The site on this coiled coil domain-containing protein from Pseudomonadota poses a problem of mixed chemistry. Its helices present leucine, alanine and valine among lysines and acidic residues, so a binder must cover nonpolar surface while leaving charged groups solvated or paired.

Target sequence: MSNREAYIKKAEAQLKEWGAQIDLLKAKGENLAADTEIEFKKKLDEAEEKRAELSSYLDQLADKTDSIWDDIKDEAEEKWNTVSKTFSDFVDKFK

Starting nanobody sequence: QLQLVESGGGLVQAGGSLRLSCTASGSVSYQGWFRQGPGKEREFVAVIAVNRGNTYYVDSVKGRFTISRDNAKNTLYLQMNSLKSEDTAVYYCAALPSSSVIRIYWGKGTRVTVSS

Here is the predicted structure of the unmutated complex.
């Protein structure tokens, strides 16, 4: 398994886990005061948008060859770190 | 380590009802149900916030499924009415523990088969 394939596999598994965590926190949103509800929905939308961006990036990587990995590995790590921080911050704030 | 034990799955005819149970071994803040149908990805079904009792459902089950909890027994329920063949799946209990760790715990699942 190449470094590109390993990155895709790990990221896809983590996206599913983050999705499930967000799903379990949706009951919180049903009981928030109006101004806090607006912030919750905004942050939820941001987290879902970041997940969608990473998913699209993974689809693009799946169509590439392994030879590009040295050229793009720093970008891949940055996208991972960004999405990971976004999800961690959301879960910590609203759990 | 939090453990979740589901029960109540089985074979039922379309239009029928089943009640699933899930007992947690420790304190949880959120507890809910996911399901995975044949050849499909796992999907969210419903969740309850343990302290406040507020709930959230996926649209496809609203009006047919009711999530509830017996806090004294630390047990989650899913009452499934008006069952359809597309409700056929393994149903998984899931929980976020009260300990503030950002970790989801999963049960082993209970199988529900809806026959026409």
């Amino acid at each position: 398994m190449s470094n590109r394939e390993a990155y895709i596999k790990k990221a896809e598994a983590q996206l599913k886990e983050w999705g499930a965590q967000i799903d379990l926190l949706k009951a919180k949103g049903e009981n928030l005061a109006a101004d806090t509800e607006i912030e919750f929905k905004k942050k939820l939308d941001e987290a879902e948008e970041k997940r969608a961006e990473l998913s699209s990036y993974l689809d693009q990587l799946a169509d590439k060859t392994d030879s590009i990995w040295d050229d793009i590995k720093d970008e891949a790590e940055e996208k991972w770190n960004t999405v990971s921080k976004t999800f961690s911050d959301f879960v910590d704030k609203f759990k | 380590q939090l453990q979740l034990v589901e029960s109540g799955g089985g074979l039922v005819q379309a239009g029928g009802s089943l009640r699933l149970s899930c007992t947690a071994s420790g304190s949880v803040s959120y507890q809910g149900w996911f399901r995975q149908g044949p050849g499909k990805e796992r999907e969210f079904v419903a969740v309850i916030a343990v302290n406040r009792g507020n709930t959230y459902y996926v649209d496809s089950v609203k009006g047919r499924f009711t999530i509830s909890r017996d806090n004294a027994k630390n047990t989650l329920y899913l009452q499934m009415n008006s069952l359809k063949s597309e409700d056929t799946a393994v149903y998984y209990c899931a929980a976020l523990p009260s300990s503030s760790v950002i970790r989801i715990y999963w049960g082993k699942g209970t199988r529900v088969t809806v026959s026409s």

Numbering is sequential along each chain and follows no antibody scheme. All structures and binding changes are computed by a model, not measured.

## Variant 1

The combination p.Tyr30Trp, p.Asn54Val, p.Ile102Leu and p.Arg103Lys is predicted to weaken binding greatly relative to the start. Originally, Tyr30 rests against target Leu24, Leu25, Ala27 and Lys28, and Asn54 hydrogen-bonds to the target Ala27 backbone. Tryptophan may crowd that patch, and valine has no polar side chain, but the variant cannot be placed reliably.

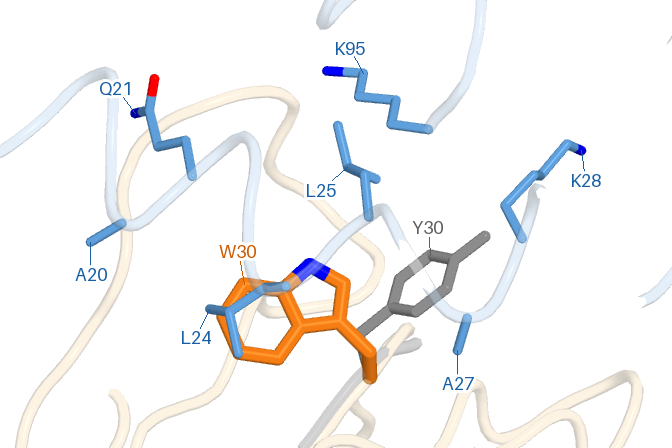
The p.Tyr30Trp substitution is overlaid on the earlier pose near target Leu24 and Lys28, with the old side chain gray, the new orange and target residues blue. Each close-up shows one of several predicted models, with close polar atoms joined by dashes; the text goes by what most predictions agree on, which may be fewer bonds.

## Variant 2

Together, p.Arg52Tyr, p.Asn54Thr and p.Ile104Val are expected to enhance affinity and give the new working design. Whereas Arg52 grazes target Asn31, Tyr52 lies against it and hydrogen-bonds to target Lys28. Thr54 keeps the bond to target Ala27 and also reaches Glu30. The smaller Val104 loses target Glu17 but retains Ala20, Gln21 and Leu24. The added contacts at 52 and 54 plausibly contribute.

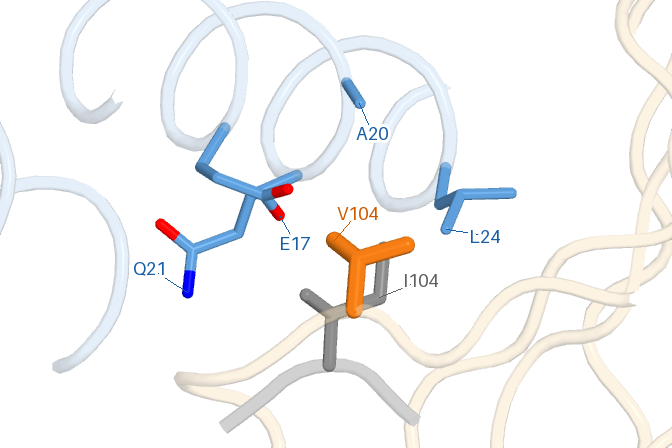
The p.Ile104Val substitution appears beside target Glu17, Ala20, Gln21 and Leu24.

## Variant 3

With p.Tyr30Phe, p.Gly32His, p.Val47Thr and p.Val101Leu, the variant is far inferior to the working design by the score. Its binding geometry is uncertain. Gly32 and Val47 both border target Leu24, so histidine may overfill the space while threonine brings a hydroxyl against nonpolar surface.

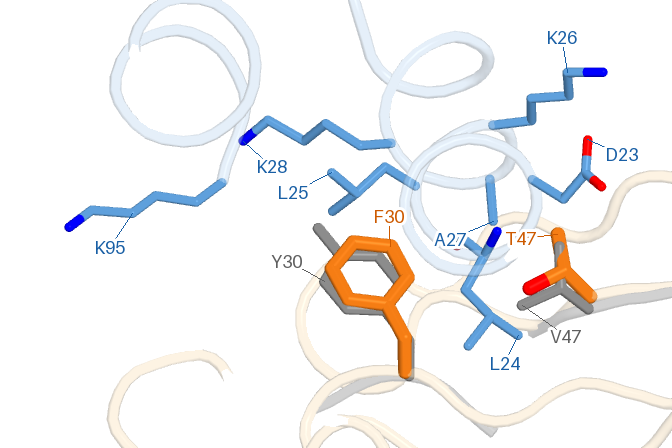
The p.Tyr30Phe and p.Val47Thr substitutions are overlaid on the earlier pose near target Leu24 and Ala27.

## Variant 4

The pair p.Thr54Lys and p.Ile102Leu leaves predicted binding about the same and is not retained. Lys54 still contacts target Glu30 and Asn31 but loses the bond to Ala27, suggesting that this bond is dispensable. Leu102 preserves the backbone hydrogen bond to target Gln21.

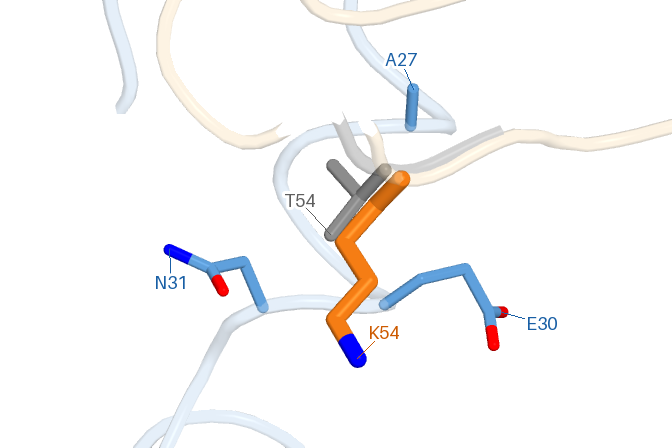
The p.Thr54Lys substitution appears with target Ala27, Glu30 and Asn31.

## Variant 5

Introducing p.Tyr30Gln, p.Thr55Ile, p.Ala95Val and p.Arg103Asn is expected to reduce affinity. Gln30 stays on target Leu24 and Leu25 but loses Lys28, and its amide probably suits the leucines poorly. The other substituted residues remain marginal contacts. A new salt bridge from binder Glu41 to target Lys16 apparently does not compensate.

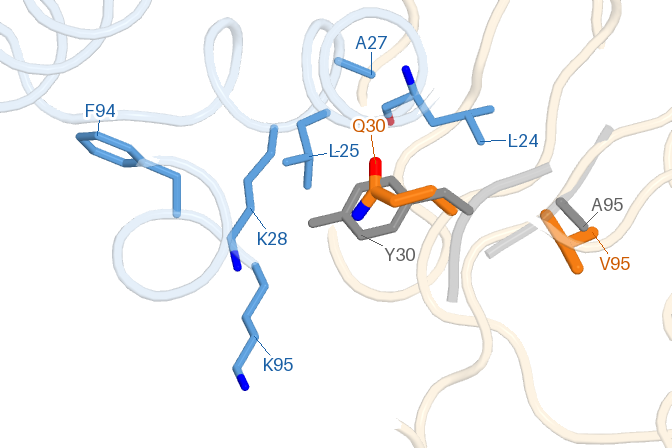
The p.Tyr30Gln and p.Ala95Val substitutions appear near target Leu24, Leu25 and Lys28.

## Variant 6

The set p.Ala49Ser, p.Tyr52Gly, p.Ser98Glu and p.Val101Gly is predicted to strengthen binding and is carried forward. The backbone bond at binder position 101 switches from target Gln21 to Lys95, which also gains a bond from the binder Pro97 backbone. Glycine may let this loop settle around the lysine. That seems to outweigh losing Tyr52's contacts and Thr54's bond to target Ala27. Ser49 only brushes the target, and Glu98 makes no persistent contact.

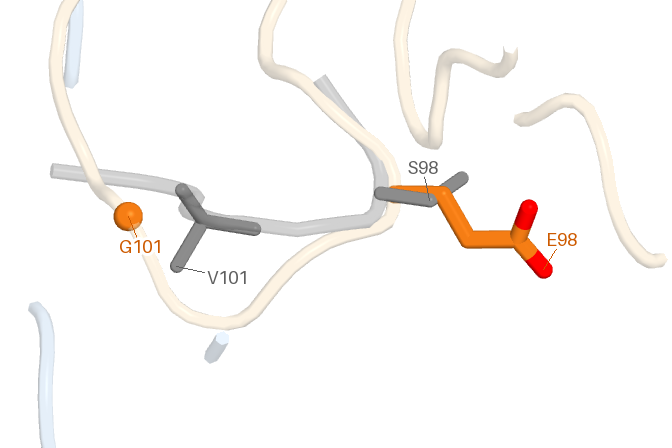
The p.Val101Gly and p.Ser98Glu substitutions appear with the old binder overlaid on the new pose and no target residue close enough to draw.

## Variant 7

A variant carrying p.Tyr56Gln, p.Ala95Leu, p.Gly101Asn and p.Ile102Asp is markedly inferior by the score. The backbone bonds at 101 and 102 survive, but Asp102 loses isoleucine's packing against target Gln21 and Val91. Gln56 loses target Glu30, and binder Ala94 separates from target Leu24. Reduced packing and a carboxylate at a nonpolar contact are likely costs.

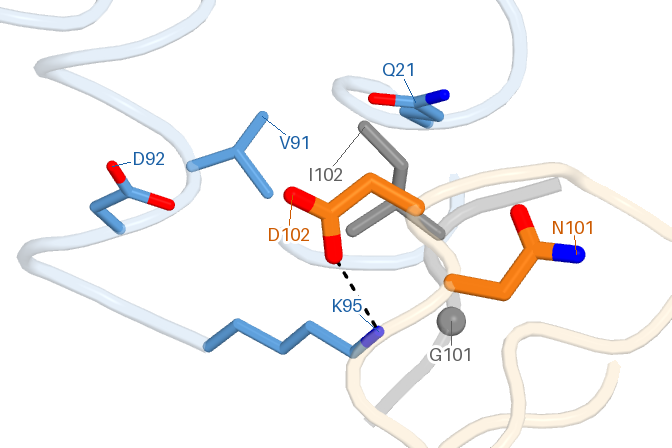
The p.Ile102Asp and p.Gly101Asn substitutions appear with target Gln21, Val91 and Lys95.

## Variant 8

Combining p.Val47Asn, p.Thr55His, p.Ala95Phe and p.Val104Met is expected to reduce affinity sharply. No dependable complex emerges. In the working design, Val47 and Val104 both press on target Leu24, with Ala95 nearby. Added polarity at 47, or bulk at 95 and 104, could disrupt this fit.

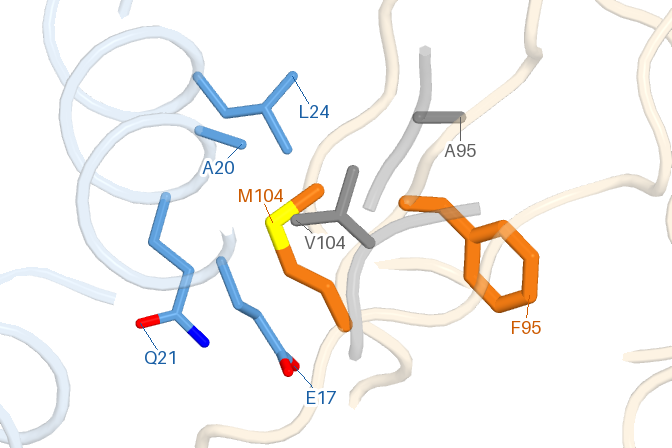
The p.Val104Met and p.Ala95Phe substitutions appear beside target Ala20, Gln21 and Leu24.

## Variant 9

With p.Tyr30Gln, p.Val47Ile and p.Ala94Phe, predicted binding weakens greatly. All three original residues contact target Leu24, and the new contacts cannot be assigned with confidence. A phenyl ring may not fit where Ala94 places only a methyl group, although its effect is not isolated.

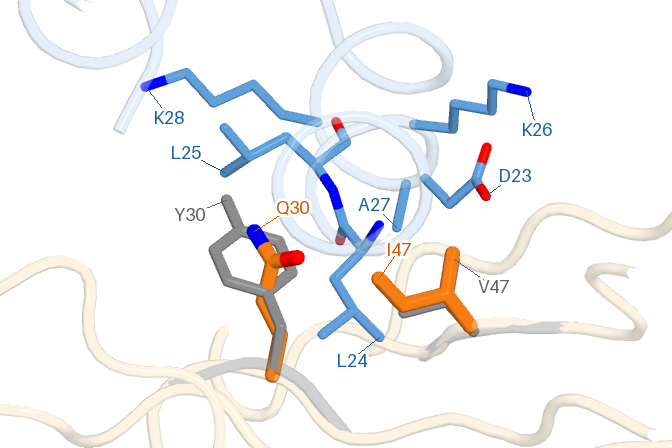
The p.Tyr30Gln and p.Val47Ile substitutions are overlaid on the earlier pose near target Leu24 and Ala27.

## Variant 10

The pair p.Ala94Val and p.Leu96Phe is far inferior by the score. Beforehand, Ala94 meets target Leu24, and Leu96 covers target Leu24, Leu25 and Lys95. Both replacements are larger and still nonpolar, yet the model finds no convincing arrangement, suggesting that shape matters here as well as hydrophobicity.

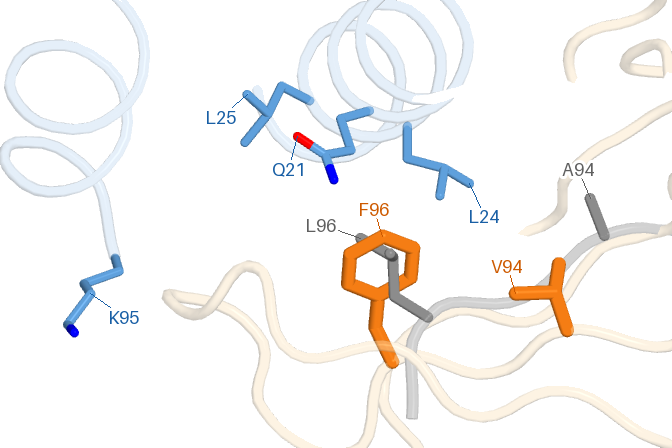
The p.Leu96Phe and p.Ala94Val substitutions appear with target Leu24, Leu25 and Lys95.

## Variant 11

Together, p.Tyr56Gly and p.Val104Tyr are predicted to weaken binding severely. Glycine removes the ring that lies against target Lys26 and Glu30, while tyrosine adds one where Val104 fits among target Glu17, Ala20, Gln21 and Leu24. Either could be responsible, and the resulting interface is unresolved.

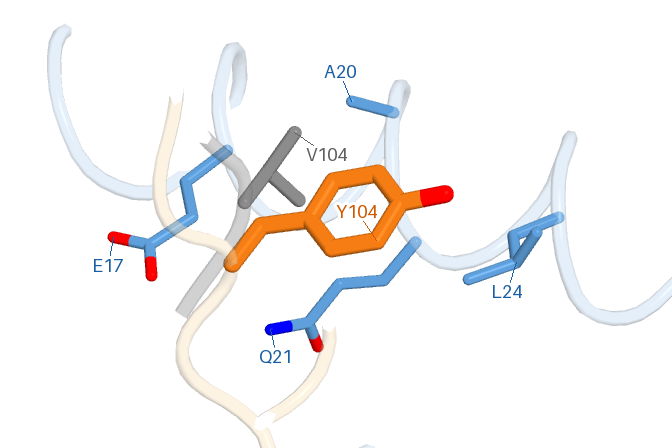
The p.Val104Tyr substitution appears beside target Glu17, Ala20, Gln21 and Leu24.

## Variant 12

For p.Gly32Pro, p.Ile48Val and p.Ala94Pro, a large reduction in affinity is expected. Of the original residues, only Ala94 makes a firm contact, with target Leu24. Proline restricts the backbone and removes an amide hydrogen, so it may distort the nanobody's strands, but there is no reliable pose to confirm this.

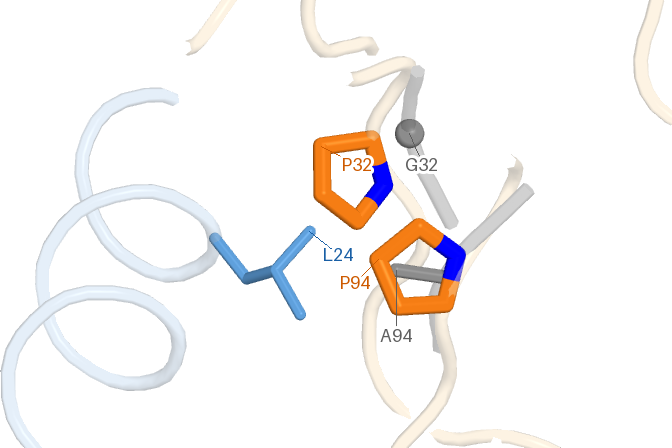
The p.Gly32Pro and p.Ala94Pro substitutions are overlaid on the earlier pose beside target Leu24.

## Variant 13

The set p.Gly32Met, p.Ser49Asp, p.Ser99Thr and p.Ser100Lys is greatly inferior by the score, and its placement is uncertain. Gly32 and Ser49 skirt target Leu24 and Ala27, respectively, where bulk or charge may be hard to accommodate. The loop substitutions could also disturb Ser99's backbone bond to target Lys95.

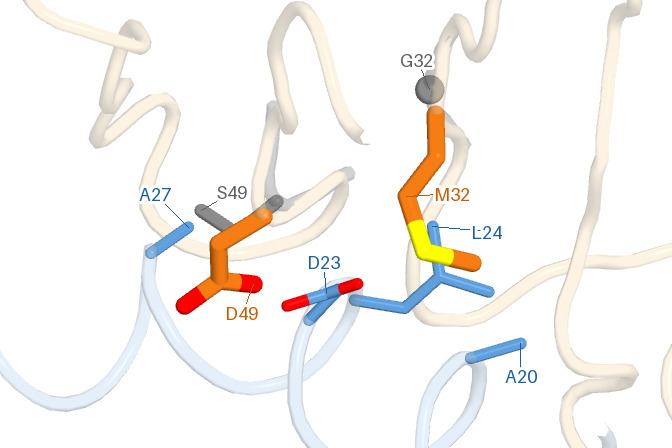
The p.Gly32Met and p.Ser49Asp substitutions are overlaid on the earlier pose near target Leu24 and Ala27.

## Variant 14

With p.Tyr30Ile and p.Gly52Arg, the variant is superior by the score and becomes the working design. Ile30 keeps target Leu24, Leu25 and Lys28 and trades Ala27 for Lys95. Where glycine makes no lasting contact, Arg52 hydrogen-bonds to the backbone of target Lys28, Glu30 and Asn31. Its guanidinium plausibly suits carbonyls exposed where the helix ends. Thr54 also regains its bond to target Ala27.

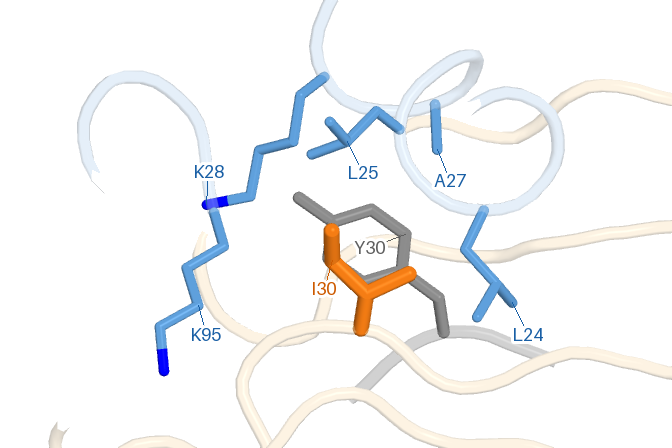
The p.Tyr30Ile substitution appears with target Leu24, Leu25, Lys28 and Lys95.

## Variant 15

Introducing p.Arg52Gly and p.Ile102Leu is predicted to weaken binding greatly. Gly52 loses arginine's bonds to the target backbone, whereas Leu102 preserves contacts with target Gln21, Ser88 and Val91. Because Leu102 also appears in the neutral variant 4, losing arginine is the likelier cause. Its value seems to depend on context, since variant 2 improves while replacing an Arg52 that lacks these bonds.

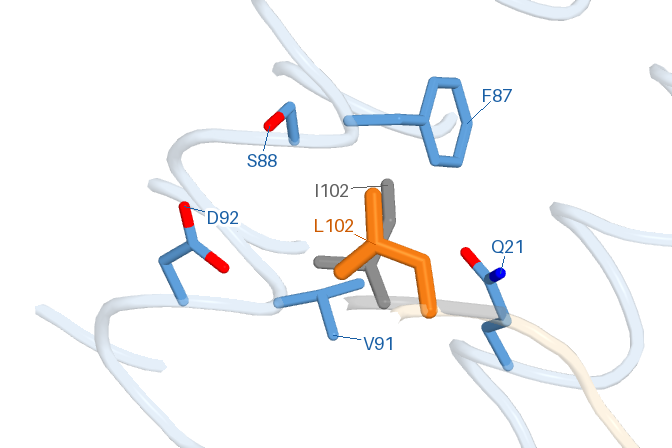
The p.Ile102Leu substitution appears beside target Gln21, Ser88 and Val91.

## Variant 16

The combination p.Ile30Tyr, p.Gln31Met, p.Glu98Ser and p.Ser100Asn is expected to reduce affinity. Tyr30 exchanges target Lys95 for Ala27, and the other new residues contact the target lightly at most. Although unchanged, Arg52 loses its bonds to target Lys28 and Glu30, so the cost may be indirect.

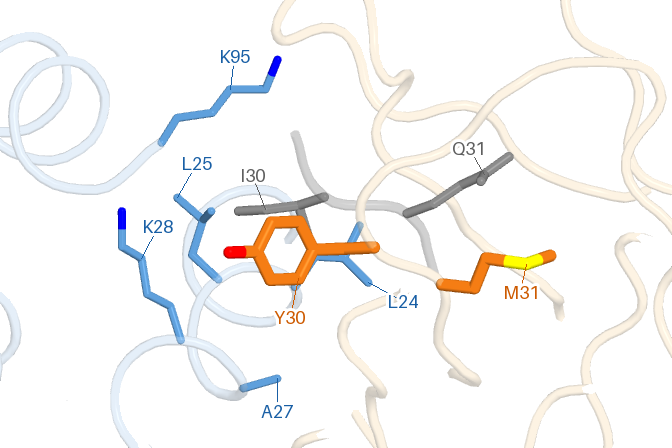
The p.Ile30Tyr and p.Gln31Met substitutions appear near target Leu24, Ala27 and Lys28.

## Variant 17

The pair p.Ile48Pro and p.Tyr56Ser is inferior by the score. Ser56 scarcely reaches target Lys26, against which tyrosine packs. Pro48 remains peripheral but may shift neighboring residues, since binder Ser49 loses its packing against target Lys28 and Arg52 its bond to that residue.

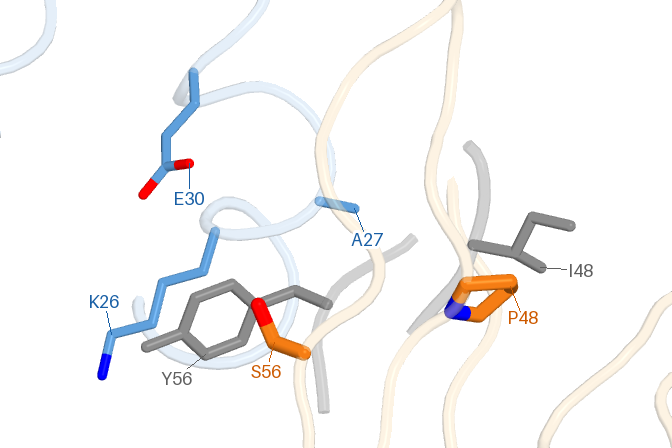
The p.Tyr56Ser and p.Ile48Pro substitutions appear with target Lys26, Ala27 and Glu30.

## Final design and site preferences

Variant 14 is the best overall and is predicted to bind far more strongly than the start. It carries p.Tyr30Ile, p.Ala49Ser, p.Asn54Thr, p.Ser98Glu, p.Val101Gly and p.Ile104Val, with the original Arg52 restored.

Final sequence: QLQLVESGGGLVQAGGSLRLSCTASGSVSIQGWFRQGPGKEREFVAVISVNRGTTYYVDSVKGRFTISRDNAKNTLYLQMNSLKSEDTAVYYCAALPESSGIRVYWGKGTRVTVSS

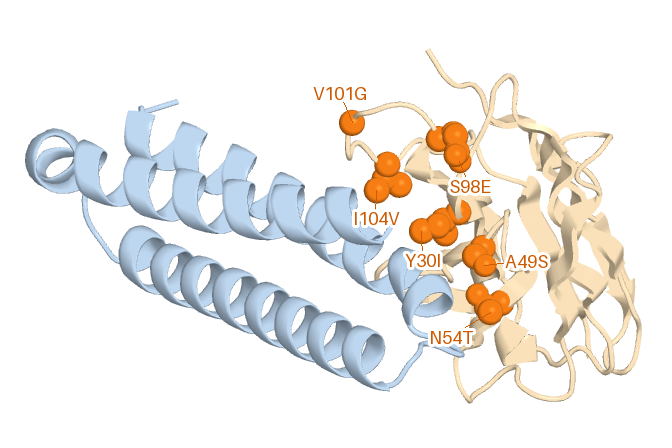
The final complex shows the target in pale blue, the binder in pale orange and side chains that differ from the start as orange spheres.

The predictions favor a close nonpolar fit around target Leu24, supplied by binder Ile30, Phe34, Val47, Ala94, Leu96 and Val104. Binder Phe44, Tyr56 and Trp106 extend this surface with aromatic contacts to target Asp23, Lys26 and Ala20, respectively. Binder position 102 suits isoleucine or leucine against target Val91.

At the edges, the favored polar contacts largely involve backbone atoms. Binder Arg52 bonds to the target's main chain at the helix end, alongside the more replaceable Thr54, while the backbones of binder Pro97, Ser99 and Gly101 hold target Lys95.

Because every variant combines substitutions, individual preferences remain inferences. The predictions favor keeping binder positions 32, 94 and 95 small and position 104 compact. They disfavor polar replacements at 30, 47 and 102, proline at 32, 48 and 94, and removal of the Tyr56 ring or of an engaged Arg52.